Scientist: The target is the putative HTH-type transcriptional regulator YdcR from Variovorax sp. PBL-H6.

Target sequence: MPLGSAFPSPLPRATLAGYKAAAMDAVRECFSRATRASSPEGGYFLWLQLPRSVDALALHRLALACNITLAPGQIFSTDRCFTHCVRINFGDGADPRFASALRTVGELVTQLSTN

Starting minibinder: MEEIKKLYEEYKKKLEEKGNKYAIELLEILFVIYKLSVGQYYNMPIIMMAKLSDEEVIKLMEKIANQ

Colleague: All structures and binding effects here are computed, not measured.

Scientist: What happens with binder swaps Leu30 to Tyr and Met49 to Thr? Leu30 grazes target Ile75, while Met49 nestles among target Ile68, Leu70, Ile88, Phe98, Ala101 and Leu102.

Colleague: The pair is predicted to be severely damaging, and no reliable binding pose emerges. Short, polar threonine probably cannot fill that hydrophobic pocket, though Tyr30 may contribute.

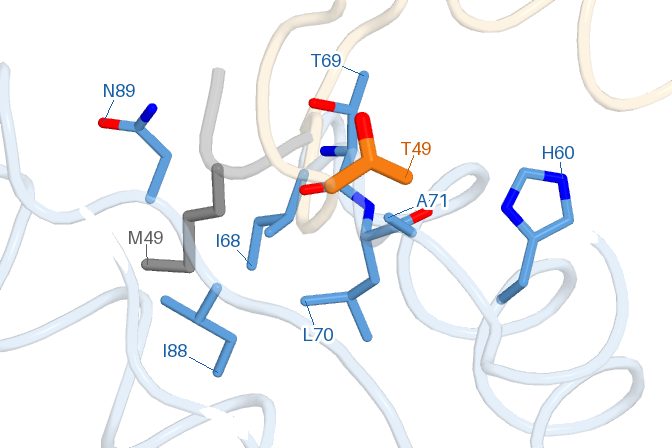
Met49 to Thr, overlaid on the earlier pose near target Ile68, Leu70 and Ile88, with the old side chain gray, the new orange and target residues blue. The close-ups each come from a single predicted structure, whose polar contacts are dashed; the description keeps to bonds found in a majority of the models.

Scientist: And Tyr22 to Val with Leu26 to Phe? In the binder's second helix, Tyr22 meets target Arg80, and Leu26 meets target Leu57 and Gln74.

Colleague: Predicted affinity decreases. Phe26 keeps those partners, but Val22 hardly reaches Arg80. Losing a ring against arginine is a plausible cost.

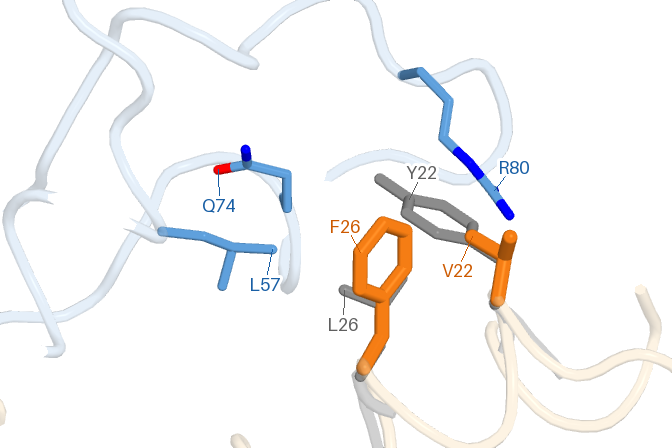
Tyr22 to Val and Leu26 to Phe, with target Leu57, Gln74 and Arg80.

Scientist: What about Ile47 to Arg and Leu60 to Phe? Ile47, in the binder's loop, pairs its backbone with target Asn67 and Thr69 and contacts target Ile68, Arg97 and Ala101. Leu60, in the third helix, rests on target Phe76.

Colleague: This variant is predicted to be damaging. Phe60 still meets Phe76, but Arg47 loses the backbone pairing and packing. A positive charge may suit this partly hydrophobic site beside Arg97 poorly.

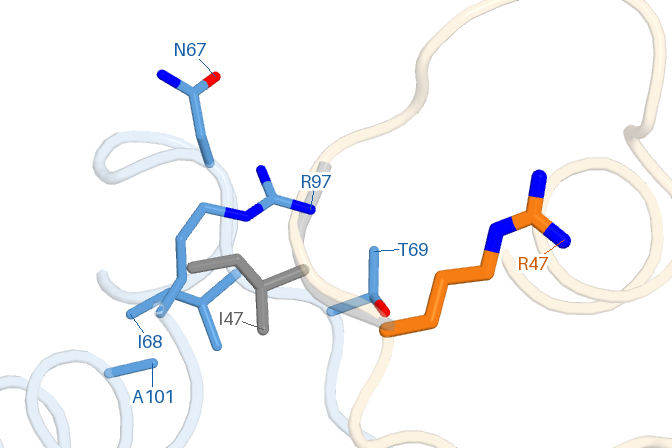
Ile47 to Arg, with target Asn67, Ile68, Thr69, Arg97 and Ala101.

Scientist: Suppose Leu60 to Phe comes instead with Lys63 to Gln, where the lysine brushes target Phe76 and Thr78?

Colleague: That is predicted to be tolerated. Both positions keep their partners, which suggests Arg47 was the main problem in the previous variant.

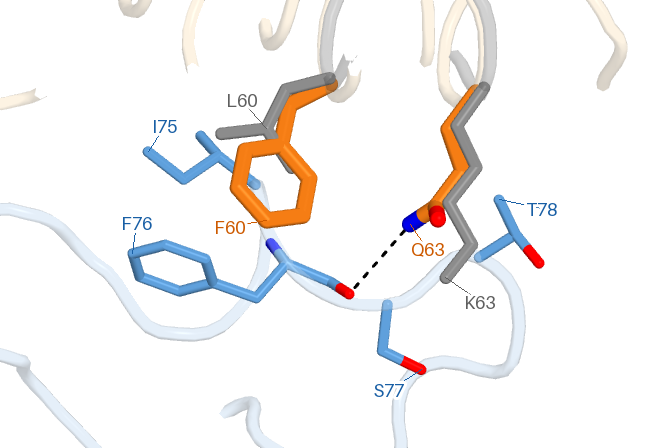
Leu60 to Phe and Lys63 to Gln, with target Phe76 and Thr78.

Scientist: Next, Ala50 to Tyr and Leu60 to Pro, again beside target Phe76? Ala50 hydrogen-bonds through its backbone to target Thr69 and sits against target Leu70 and Ala71.

Colleague: Here predicted affinity decreases. Tyr50 reaches target Ile75, Phe76 and Arg87 but loses backbone-to-backbone pairing with Thr69, and Pro60 has no lasting contact. The ring may displace the loop, while proline may distort the helix.

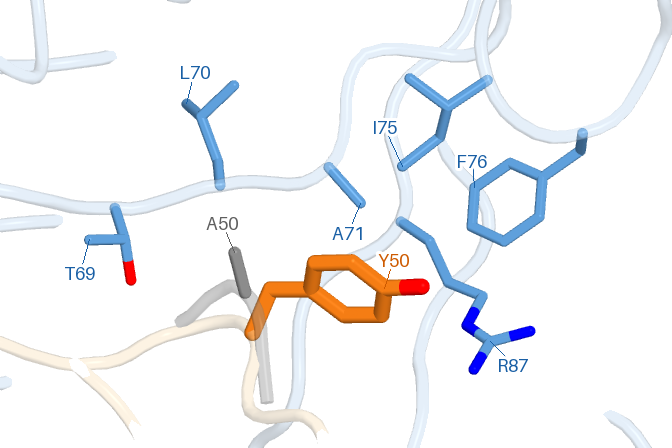
Ala50 to Tyr, with target Thr69, Ala71, Ile75, Phe76 and Arg87.

Scientist: How about Ala50 to Met with Glu56 to Ser? Glu56 forms a salt bridge with target Arg87.

Colleague: The prediction is a steep decrease in affinity. The bridge disappears, Met50 merely skims target Asn89, and binder residues 45 to 47 lose contacts too. Crowding and lost charge pairing could both matter.

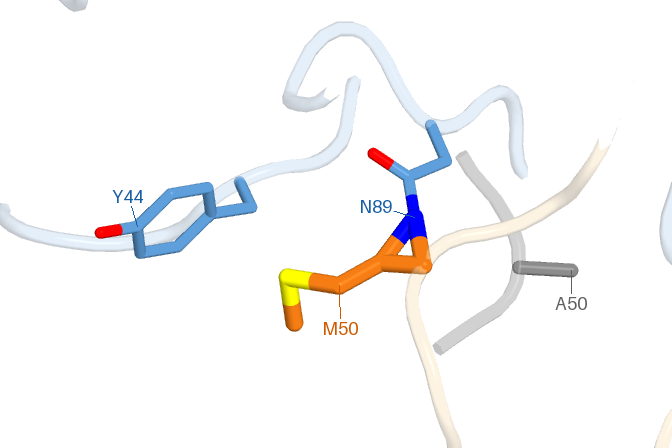
Ala50 to Met near target Tyr44 and Asn89, with the old binder overlaid on the new pose.

Scientist: What do Met48 to Gln and Leu52 to Phe do? These loop residues lie against target Thr69 and Phe76, respectively.

Colleague: They are predicted to be advantageous, so this variant replaces the start as the incumbent. Phe52 contacts target Ile75 as well as Phe76, and binder Lys63 gains a hydrogen bond to Phe76's backbone. Gln48 makes only glancing contacts, so broader hydrophobic coverage may explain the gain, though neither swap is isolated.

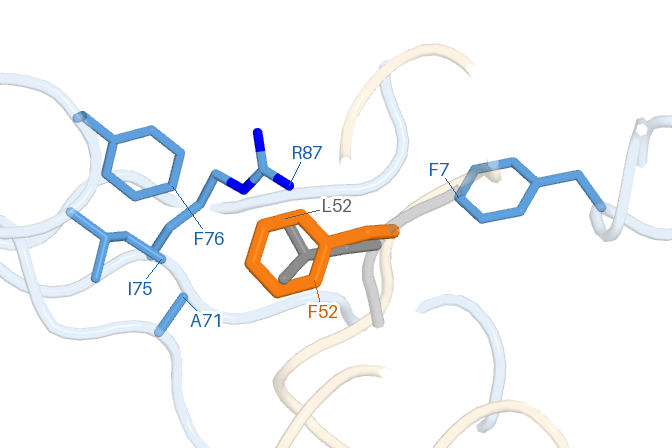
Leu52 to Phe, with target Ala71, Ile75 and Phe76.

Scientist: From there, Pro45 to Leu and Lys51 to Glu? Pro45's backbone bonds to target Arg97. Lys51 contacts target Arg87 and Asn89 and forms a salt bridge with target Asp92.

Colleague: Predicted affinity is essentially unchanged, and the incumbent stays. Leu45 retains the backbone bond. Glu51 still lies against Asn89 but puts like charge near Asp92, so that bridge seems dispensable.

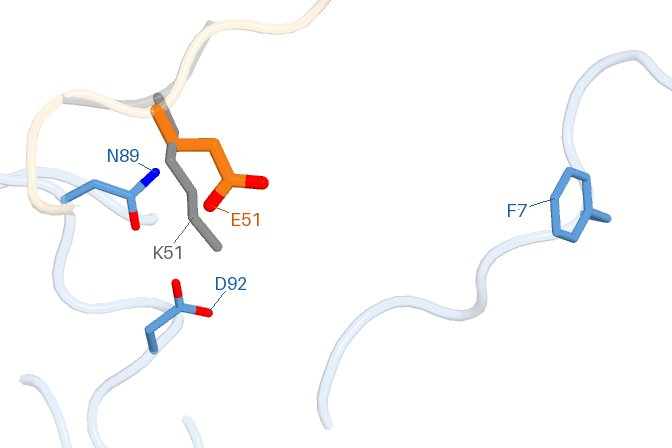
Lys51 to Glu, with target Phe7, Asn89 and Asp92.

Scientist: And Ile33 to Phe with Phe52 to Met? Ile33, in the second helix, touches target His60, while Phe52 covers target Ile75 and Phe76.

Colleague: Predicted affinity increases, giving a new incumbent. Phe33 keeps His60 and spreads across target Thr69, Leu70, Ala71 and Pro72. Met52 only grazes target Ile75 and Arg87, so the ring filling space beside the helix is the likelier source of the gain.

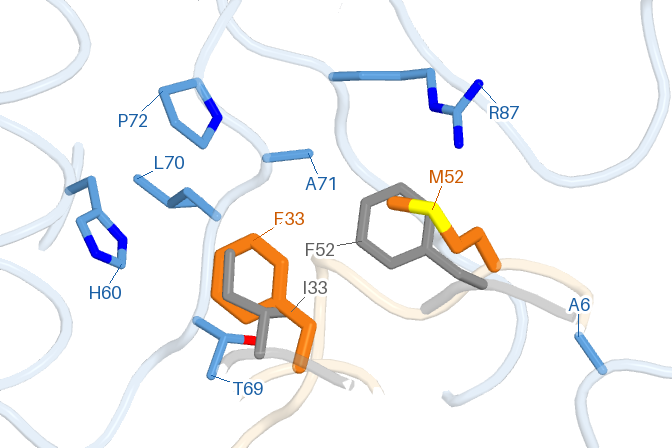
Ile33 to Phe and Phe52 to Met, with target His60, Thr69, Ala71, Pro72 and Arg87.

Scientist: What about Leu26 to Arg and Lys51 to Val? Leu26 now contacts target Leu57, Gln74 and Ile75, and Lys51 engages target Asn89 and Asp92.

Colleague: That combination is predicted to be highly damaging. Arg26 bonds to the backbone of target Gln74 and Ser77 but abandons Leu57 and Ile75. Val51 keeps Asn89 and loses the salt bridge. Since Glu51 was tolerated without that bridge, I suspect the lost hydrophobic packing at 26.

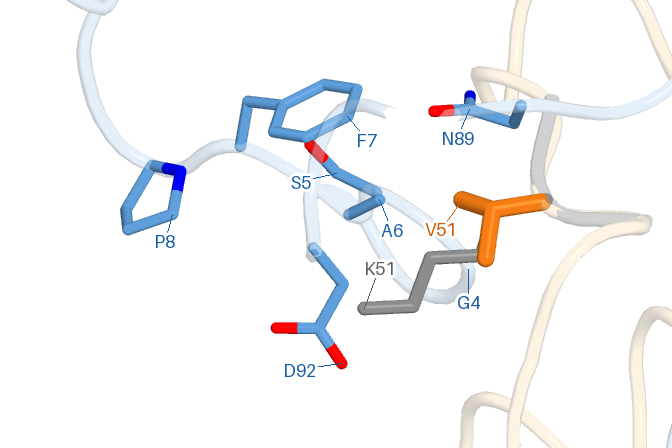
Lys51 to Val, with target Ala6, Asn89 and Asp92.

Scientist: Then Tyr22 to Trp, beside target Arg80, and Ala50 to Thr, against target Thr69 through Ala71?

Colleague: Predicted affinity decreases sharply. Trp22 adds target Thr78, but Thr50 loses backbone pairing with Thr69 despite still hydrogen-bonding to it. Every larger residue tried at 50 disrupts that pairing, suggesting tight space, although each comes with another swap.

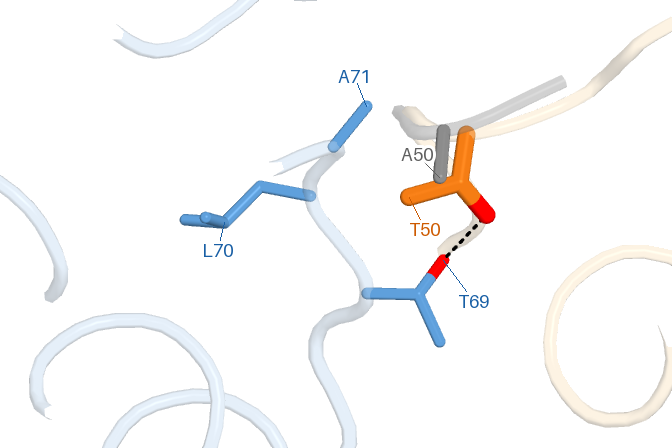
Ala50 to Thr, with target Thr69, Leu70 and Ala71.

Scientist: How do Leu36 to Ile and Gln48 to Lys fare? Both original residues skim target Thr69, and Gln48 also brushes target Asn89 and Asp92.

Colleague: They are predicted to be tolerated, without displacing the incumbent. The contacts stay just as faint, so these positions probably contribute little.

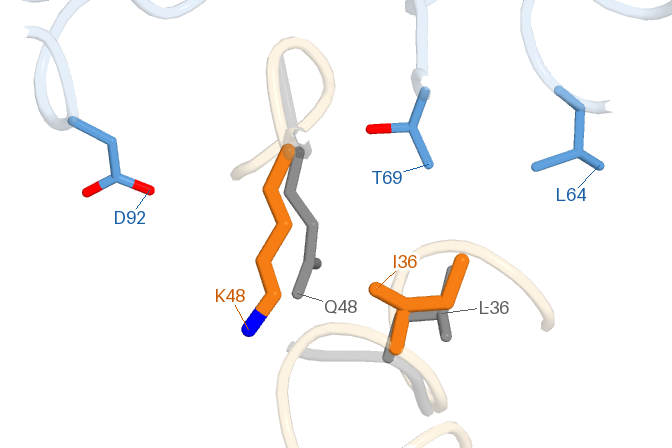
Leu36 to Ile and Gln48 to Lys, with target Leu64, Thr69 and Asp92.

Scientist: And Ile46 to Val with Met49 to Leu? Ile46 leans on target Asn67. Met49 fills the pocket and pairs its backbone with target Thr69 and Asn89.

Colleague: Predicted affinity holds about level, so the incumbent remains. Val46 keeps Asn67. Leu49 preserves the backbone bonds and contacts target Ile68, Leu70, Ile88 and Phe98, though not Ala101 or Leu102. A similarly sized hydrophobic side chain apparently suffices.

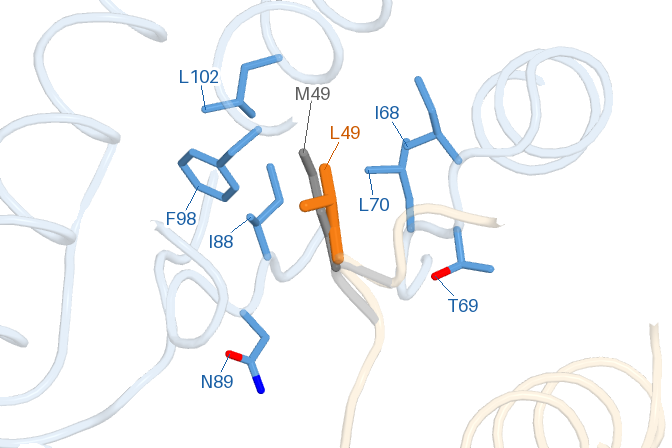
Met49 to Leu, with target Ile68, Leu70, Ile88, Phe98 and Leu102.

Scientist: What if Tyr22 to Phe, against target Arg80, accompanies Met49 to Glu in that pocket?

Colleague: The variant is predicted to be very damaging. Phe22 keeps Arg80 and adds target Leu57 and Gln74, but the binder shifts. Glu49 leaves the pocket and its backbone pairing, forming a salt bridge with target Arg87 instead. Burying a charge among hydrophobic residues is probably too costly.

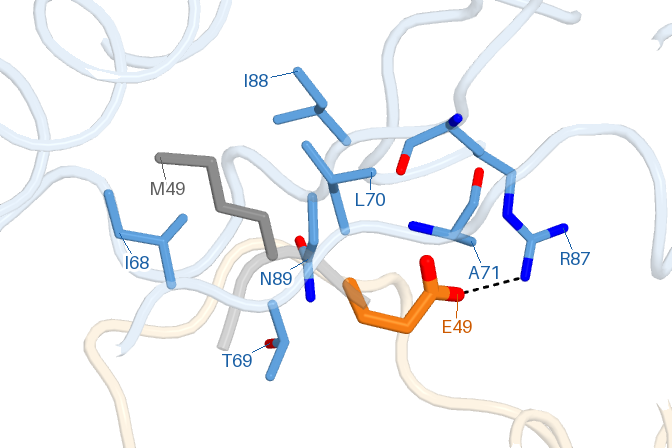
Met49 to Glu, with target Ile68, Leu70, Ala71, Arg87 and Ile88.

Scientist: What about Met52 to Tyr and Leu60 to Val? Met52 lightly touches target Ile75 and Arg87, and Leu60 rests on target Phe76.

Colleague: A large decrease in affinity is predicted. Tyr52 takes up Phe76, Val60 moves to Ile75, and binder Phe33 loses target Ala71. An earlier incumbent accommodated Phe52, so ring size alone is an unconvincing explanation. The hydroxyl or the shorter valine may matter, but the contacts don't settle it.

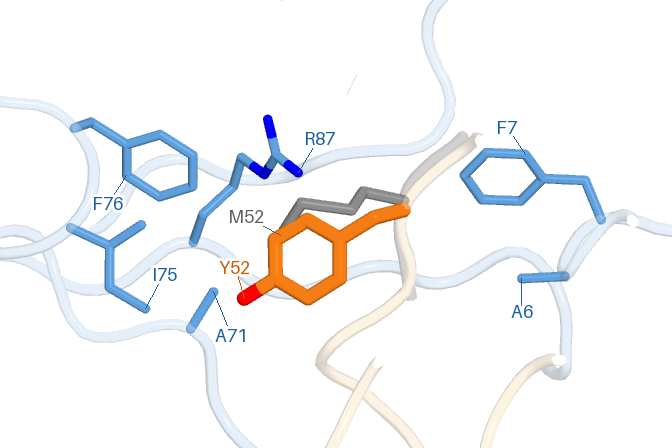
Met52 to Tyr, with target Ile75, Phe76 and Arg87.

Scientist: And Ser53 to Arg with Lys63 to Met? Ser53 has no consistent partner, while Lys63 bonds to target Phe76's backbone and contacts target Thr78.

Colleague: This is predicted to be advantageous and becomes the incumbent. Met63 gives up the hydrogen bond but lies along target Phe76, Ser77 and Thr78, while Arg53 just brushes target Phe7. Added nonpolar packing may be responsible, though the swaps aren't separated.

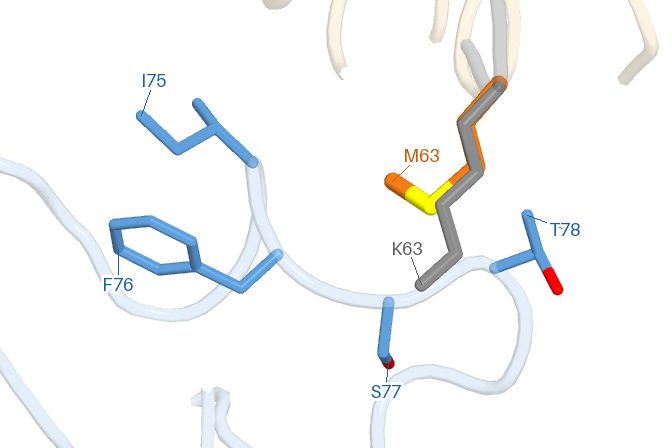
Lys63 to Met, with target Phe76, Ser77 and Thr78.

Scientist: Which design comes out best overall?

Colleague: That last one, carrying Phe33, Gln48, Met52, Arg53 and Met63. Its modelled interface is confident, and its predicted affinity is far above the start's.

Final sequence: MEEIKKLYEEYKKKLEEKGNKYAIELLEILFVFYKLSVGQYYNMPIIQMAKMRDEEVIKLMEMIANQ

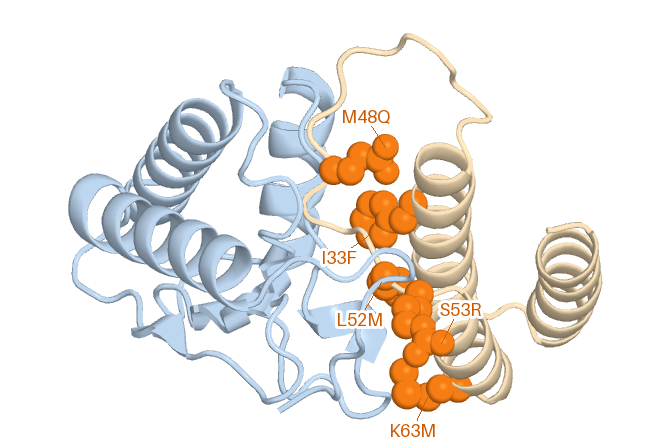
The final complex, with the target pale blue, the binder pale orange and side chains that differ from the start as orange spheres.

Scientist: So what does this target want from a binder?

Colleague: The predictions favor a loop whose backbone, at binder positions 47, 49, 50 and 51, bonds along target Asn67, Thr69 and Asn89. It does best with hydrophobic Ile47, Met or Leu at 49 in the pocket around target Ile88 and Phe98, and small Ala50.

On the helices, they favor Phe33 between target His60 and Pro72, Leu26 against target Leu57, Tyr22 against target Arg80, and Leu or Phe at 60 with Met63 beside target Phe76. The best design also keeps salt bridges from binder Glu25 and Glu56 to target Arg61 and Arg87, respectively. Binder positions 36, 45, 46 and 48 look more forgiving.

Because the swaps come in pairs, individual effects remain inferences. Still, the predictions argue against polar or charged residues at 49, arginine at 26 or 47, anything larger than alanine at 50, and proline or valine at 60.